Mutating a nanobody against an excisionase family protein

The target was an excisionase family DNA binding protein from Pseudonocardiaceae, possibly just one domain of it. All structures and binding outcomes here were computed, and none was measured.

Target sequence: MSLEVLNNSIRDDRVEPEDEPCRTDLPRPIVLTVKEACQVLRISRWTLYDLIRARAIETITIGRSRRIPVSSVSKYIERRLAEDLQ

Starting nanobody, numbered sequentially along the chain: QVQLQESGGGLVQAGGSLRLSCAASGHTEGINYMGWFRQAPGKEREFVGAIIILVGYTSYADSVKDRFTISRDNAKNTVYLEMNNLKPEDTAVYYCAALVSREDDSGPDRFIAYWGQGTQVTVSS

Co-folded model of the target and the binder:
Amino acid sequence: MSLEVLNNSIRDDRVEPEDEPCRTDLPRPIVLTVKEACQVLRISRWTLYDLIRARAIETITIGRSRRIPVSSVSKYIERRLAEDLQ
Amino acid sequence: QVQLQESGGGLVQAGGSLRLSCAASGHTEGINYMGWFRQAPGKEREFVGAIIILVGYTSYADSVKDRFTISRDNAKNTVYLEMNNLKPEDTAVYYCAALVSREDDSGPDRFIAYWGQGTQVTVSS
């Protein structure tokens, strides 16, 4: 598993010309699949679901699929670093 | 083990700019996240901003949003904090932090935090 594969899932170059579906200036959120979130955090799927059940990481549903906003991962990591200060 | 070294701190006039660097060395391939925290005299250390290494996502505290920018030099295991339009309330010791996952464990206790020694930023009025 490589950084390039995950980066392509999040910062896909094909987004540039065609992925702006309308003329709005609102940013689209960057979201991860469950597998990608596990890769970013270097945790098992079981641990990720434990964190989700504990509300430590917020998620959304797109269709039938769970997605994890990159912002949720970032907030979790920020909290873990802040807790290390204690 | 990961070692973090901050540099680039100093004295600057209000409205000025300063760029901090944080160089990571040692066993750096496990670093998930690098960020900046700061501590003003008599206050708790607070979040400034961070980057998720694998995906390049940056986030910032509301107080510094639009004034501070984090970037990374992919070749050097170095992140930068570019600080613009500095204010006296930005005066603090700035610390680099990294979060590393243990590759042989699972569960919420697997993360290890590393901190730099800090670099002083002083913004004069």

The starting design sat against the target's helical stretch from V70 to L81 and its segment from Q39 to I43. CDR2 covered target V70, V73 and S74, while CDR1, CDR3 and several framework residues gathered around target I77 and L81. CDR1 and CDR3 also hydrogen-bonded to the target's L41 backbone.

Each mutant was built on the baseline, meaning the best design up to that point. Mutations always refer to the binder.

1. With V55->A in place, the binder was predicted to match the baseline. Both side chains only grazed target V40 and V70, so this CDR2 position probably had little to lose. Valine stayed.

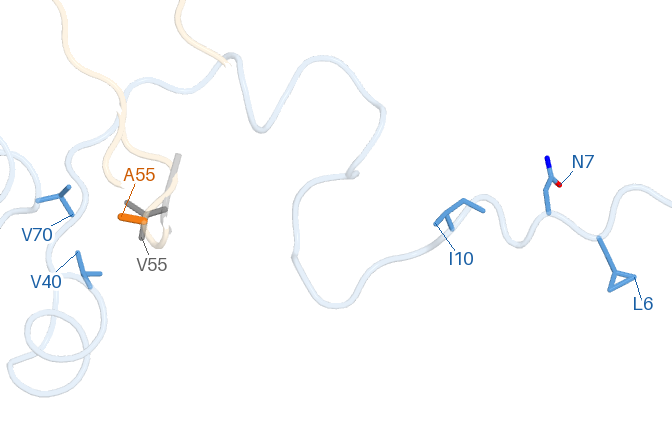
V55->A near target V40 and V70, with the old side chain in gray, the new one in orange and target residues in blue. Each close-up shows one of several predicted models, with close polar atoms joined by dashes; only those that persist from model to model count as bonds in the text.

2. The Y33->W/Y57->R variant was thought to be far less able to bind. Binder Y33 had rested on target I77 and L81, and Y57 on target V70, S71 and S74. The mutant could not be placed reliably, leaving no contacts to tell us which mutation mattered. Both were dropped.

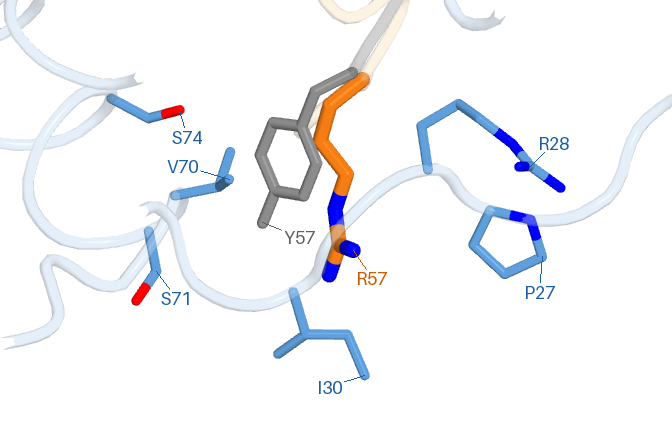
Y57->R with target V70, S71 and S74.

3. Versus the baseline, Y33->V/A113->I bound far worse in the prediction and was discarded. V33 kept target I77 but no longer reached L81, while I113 added L81 to its contact with target D84. Binder A97 also lost L81. Packing around that leucine may have suffered, through either mutation.

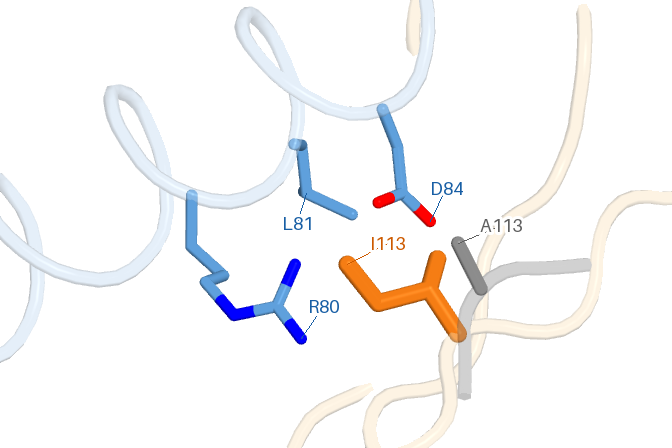
A113->I with target R80, L81 and D84.

4. With G56->D/F111->V, predicted binding fell below the baseline, and neither was kept. Position 56 made no lasting contact either way. F111 had lain against target L41, I43 and Y76, whereas valine made only a backbone hydrogen bond to target R80. Losing that hydrophobic cover is a plausible cause, though the aspartate may have contributed.

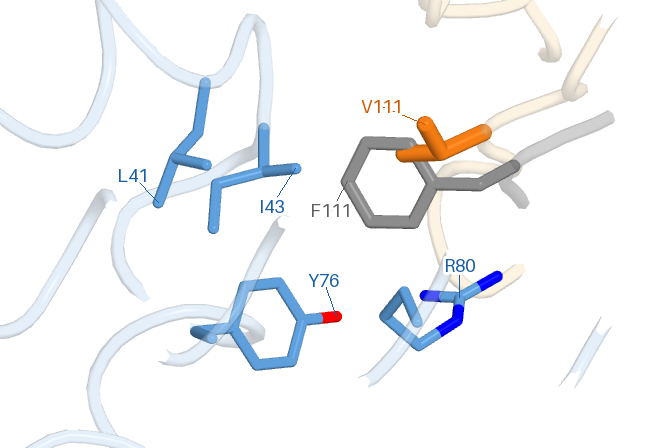
F111->V with target L41, I43, Y76 and R80.

5. The G30->E/L99->F variant was expected to bind better, and became the baseline. In CDR3, F99 kept leucine's contacts with target I77 and L81 and added R80, whose long side chain can lie against a ring. E30, like the glycine, only brushed target R42. Binder E103 also gained hydrogen bonds to target S44 and T47. This mutant alone could not divide the credit.

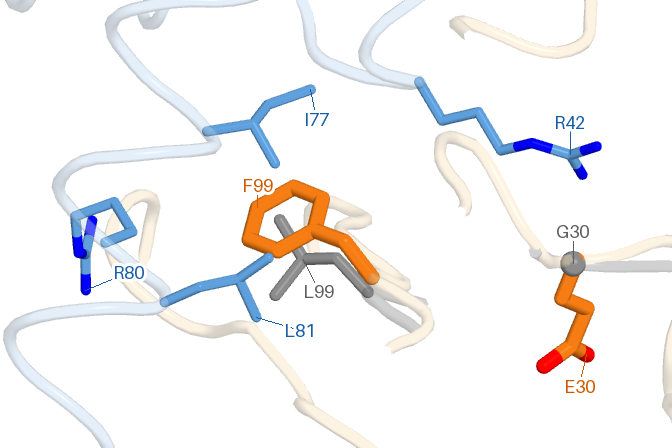
G30->E/L99->F with target R42, I77, R80 and L81.

6. Against the new baseline, A113->P was predicted to bind worse and was dropped. Both residues touched target D84, so the contacts offered no explanation. Proline may have strained the end of CDR3.

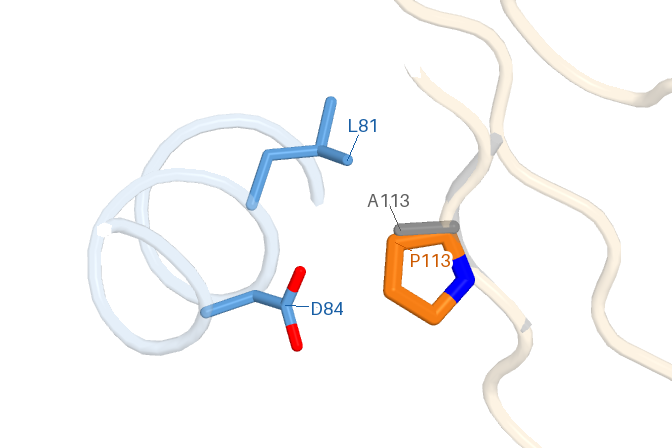
A113->P with target L81 and D84.

7. With Y57->L, the modelled binder fell far short of the baseline. Tyrosine had spanned target V70, S71 and S74, and leucine gave no trustworthy pose. Hydrophobicity alone apparently could not replace a flat ring with a polar tip, so tyrosine stayed.

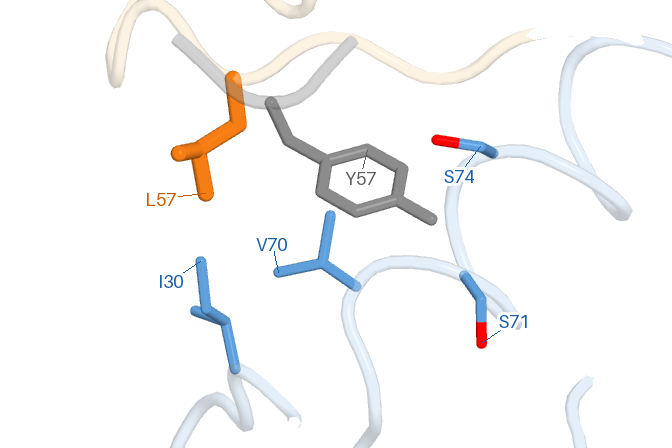
Y57->L with target I30, V70, S71 and S74.

8. The Y57->W variant was thought to bind far more weakly and was set aside. Its placement was also uncertain. A larger aromatic was no substitute, suggesting that the patch around target V70 and S74 suited tyrosine's particular shape or hydroxyl.

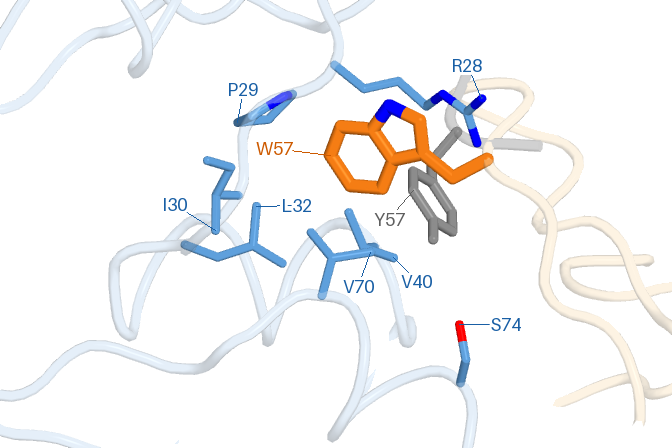
Y57->W with target I30, V70 and S74.

9. Versus the baseline, N32->Y/F111->Y bound far worse in the model and was discarded. Y32 traded hydrogen bonds to the target's V40 and L41 backbone for packing on L41, R42 and I77. Position 111 left target R80 to touch I43 and hydrogen-bond to the L41 backbone. The binder shifted, losing its S101 and W115 hydrogen bonds to target L41 and D84, perhaps to accommodate the added bulk.

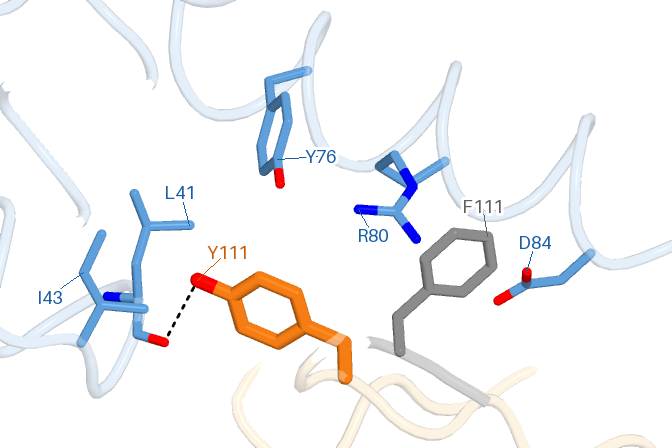
F111->Y with target L41, I43, Y76 and R80.

10. With N32->V, the binder was predicted to outperform the baseline, and replaced it. Valine gave up asparagine's hydrogen bonds to the target backbone and nestled against L41 and R42, while binder F111 moved from target R80 to L41. A compact nonpolar side chain seemed worth more here than those bonds.

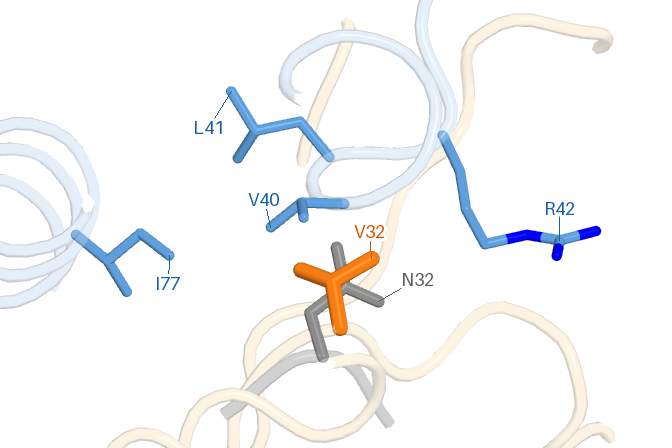
N32->V with target V40, L41, R42 and I77.

11. The I52->L variant was expected to bind about as well as the baseline. Leucine kept target V73 and S74 and added V40, with no evident benefit. Either aliphatic shape apparently served, and isoleucine stayed.

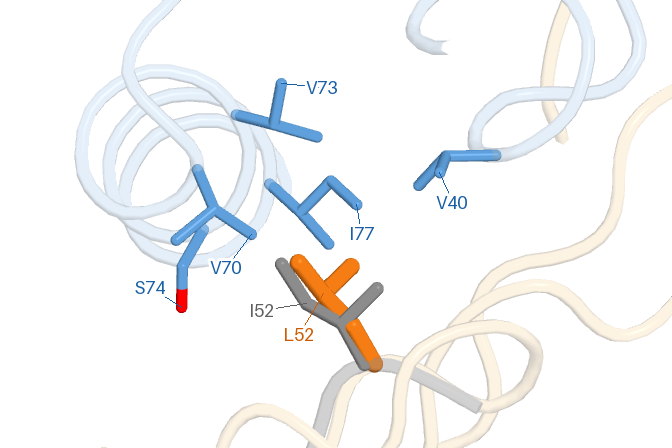
I52->L with target V40, V73 and S74.

12. Compared with the baseline, V32->Y/E103->N had far weaker predicted binding and was dropped. Y32 again reached target I77. E103 had touched target I43 and hydrogen-bonded to S44 and T47, but the shorter, neutral asparagine held no stable contact. Binder F111 also left target L41 and I43 for R80. Either mutation could have unsettled CDR3.

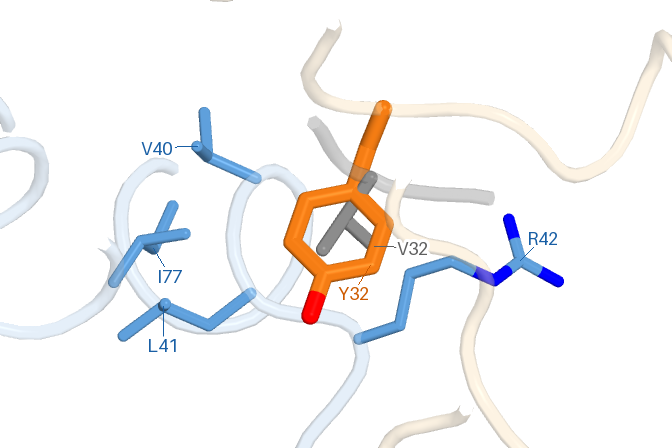
V32->Y with target L41, R42 and I77.

13. With the reversion F99->L, predicted binding fell far below the baseline. Phenylalanine by now touched target Y76, I77, R80 and L81, while leucine reached only I77 and L81. This isolated the value of the ring, which probably filled this helical face more completely. F99 stayed.

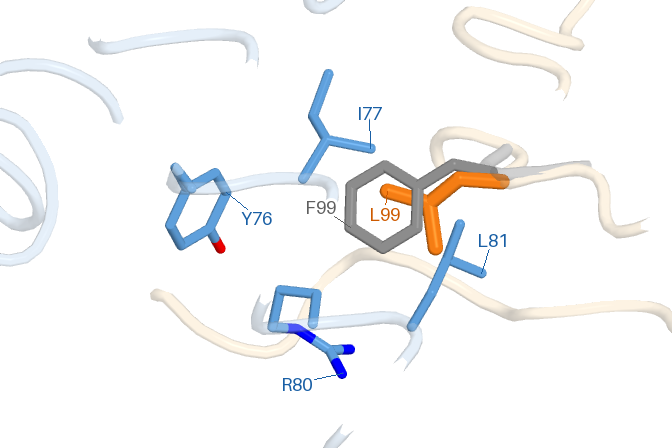
F99->L with target Y76, I77, R80 and L81.

14. The F111->Y variant was thought to be less able to bind and was not kept. Tyrosine retained target L41 and I43 and hydrogen-bonded to the L41 backbone, but lost Y76. Binder E103 also let go of target I43 and S44, so the new bond may have cost the loop its fit.

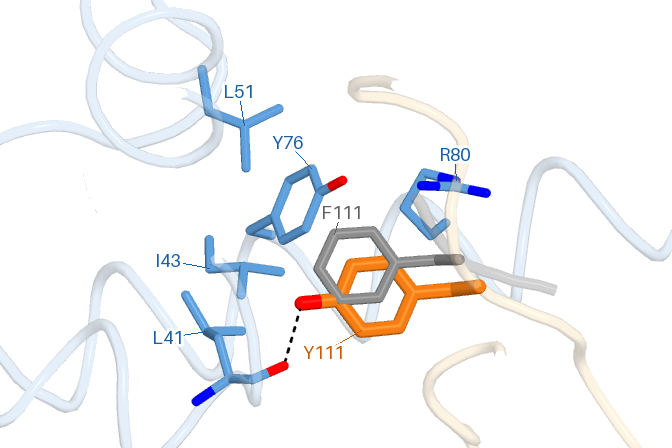
F111->Y with target L41, I43 and Y76.

15. Versus the baseline, E30->K bound about equally well in the prediction. E30 had by this stage formed a salt bridge with target R42, whereas lysine simply lay against it. Since reversing the charge made little difference, the bridge probably contributed little. Glutamate stayed.

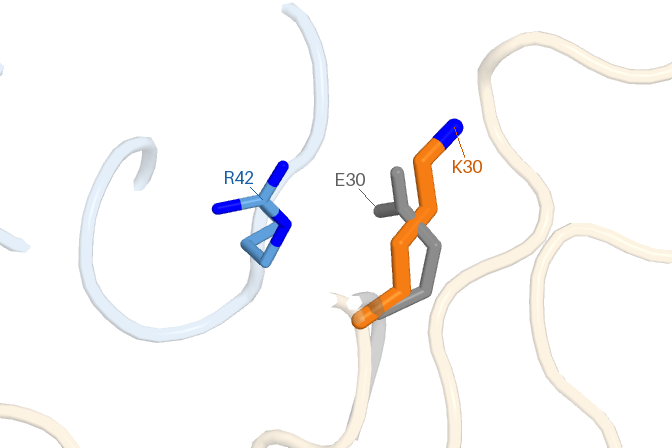
E30->K with target R42.

16. With Y33->F/F99->L, the binder was predicted to underperform the baseline by a wide margin, and both were dropped. F33 kept target I77 and L81, but L99 lost Y76, and binder E103 lost target I43 and S44. F99->L had been very costly alone, so this said little about Y33's hydroxyl.

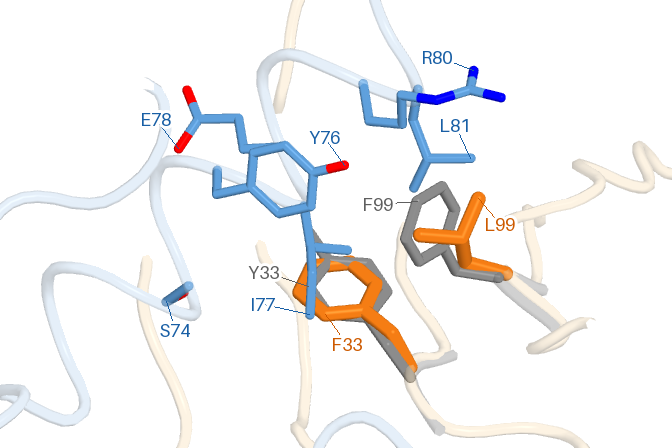
Y33->F/F99->L with target Y76, I77, R80 and L81.

17. The Y33->H/A113->G variant was expected to be about as able to bind as the baseline, which stayed. H33 held target I77 but lost L81. G113 only skimmed target L81 and D84, while binder W115 gained packing on D84. Contact between position 33 and L81 thus looked dispensable, at least in this pairing.

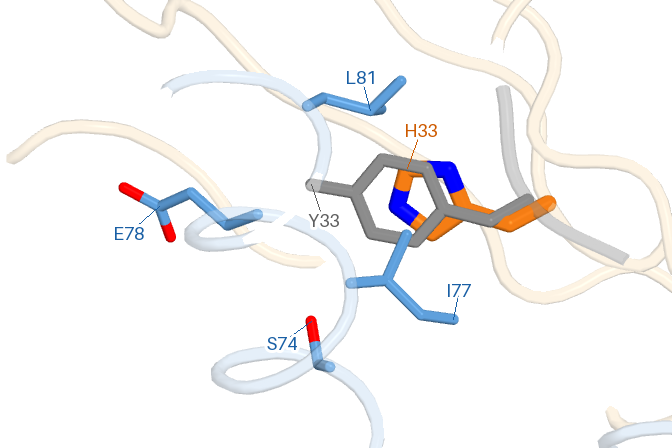
Y33->H with target I77 and L81.

18. Against the baseline, V32->F was modelled to bind far worse and was discarded. Like tyrosine, it added target I77 to L41 and R42, while binder E103 lost target I43 and S44. With no second mutation involved, the likeliest reading was that a ring here crowded the interface and disturbed CDR3.

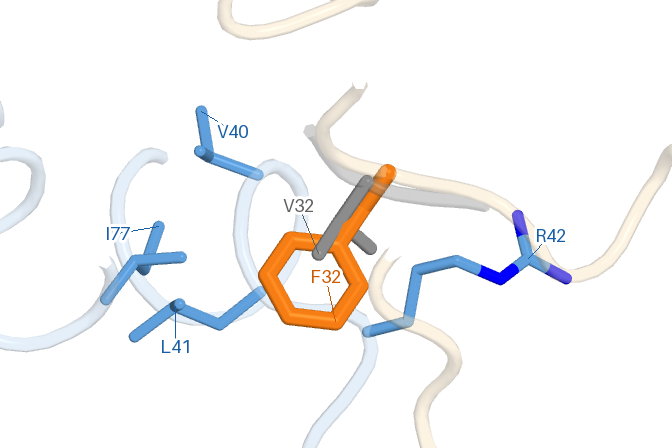
V32->F with target L41, R42 and I77.

The best design overall came from mutant 10 and carried G30->E/N32->V/L99->F. It was predicted to bind far better than the start, with a confidently modelled interface.

Final sequence: QVQLQESGGGLVQAGGSLRLSCAASGHTEEIVYMGWFRQAPGKEREFVGAIIILVGYTSYADSVKDRFTISRDNAKNTVYLEMNNLKPEDTAVYYCAAFVSREDDSGPDRFIAYWGQGTQVTVSS

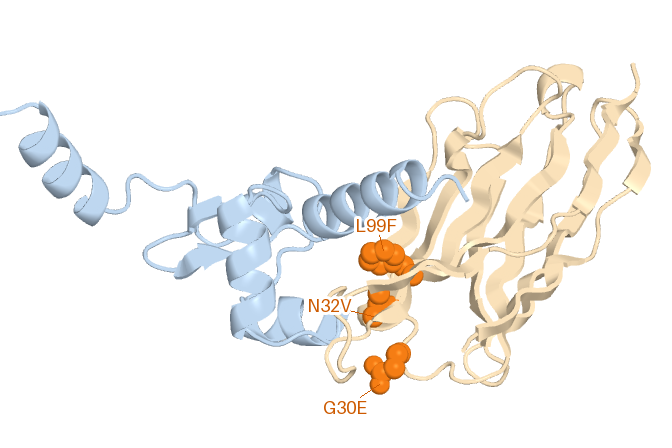
The final complex, with the target in pale blue, the binder in pale orange and the side chains that differ from the start as orange spheres.

For this target, the predictions favored close-fitting hydrophobic cover in three places: binder F99 across target Y76, I77, R80 and L81; binder F111 on target L41, I43 and Y76; and a compact valine at 32 against target L41 and R42. They also favored tyrosine at 57, over target V70, S71 and S74. Binder E103's hydrogen bonds to target S44 and T47 accompanied the best designs, though that position was never changed alone. Positions 30, 52 and 55 tolerated the alternatives tried, as did histidine at 33 paired with glycine at 113.

The predictions argued against rings at 32, leucine at 99, replacing Y57 or F111, and proline at 113. Extra contacts were no guarantee of better predicted binding, particularly when CDR3 lost its hold on target I43 and S44.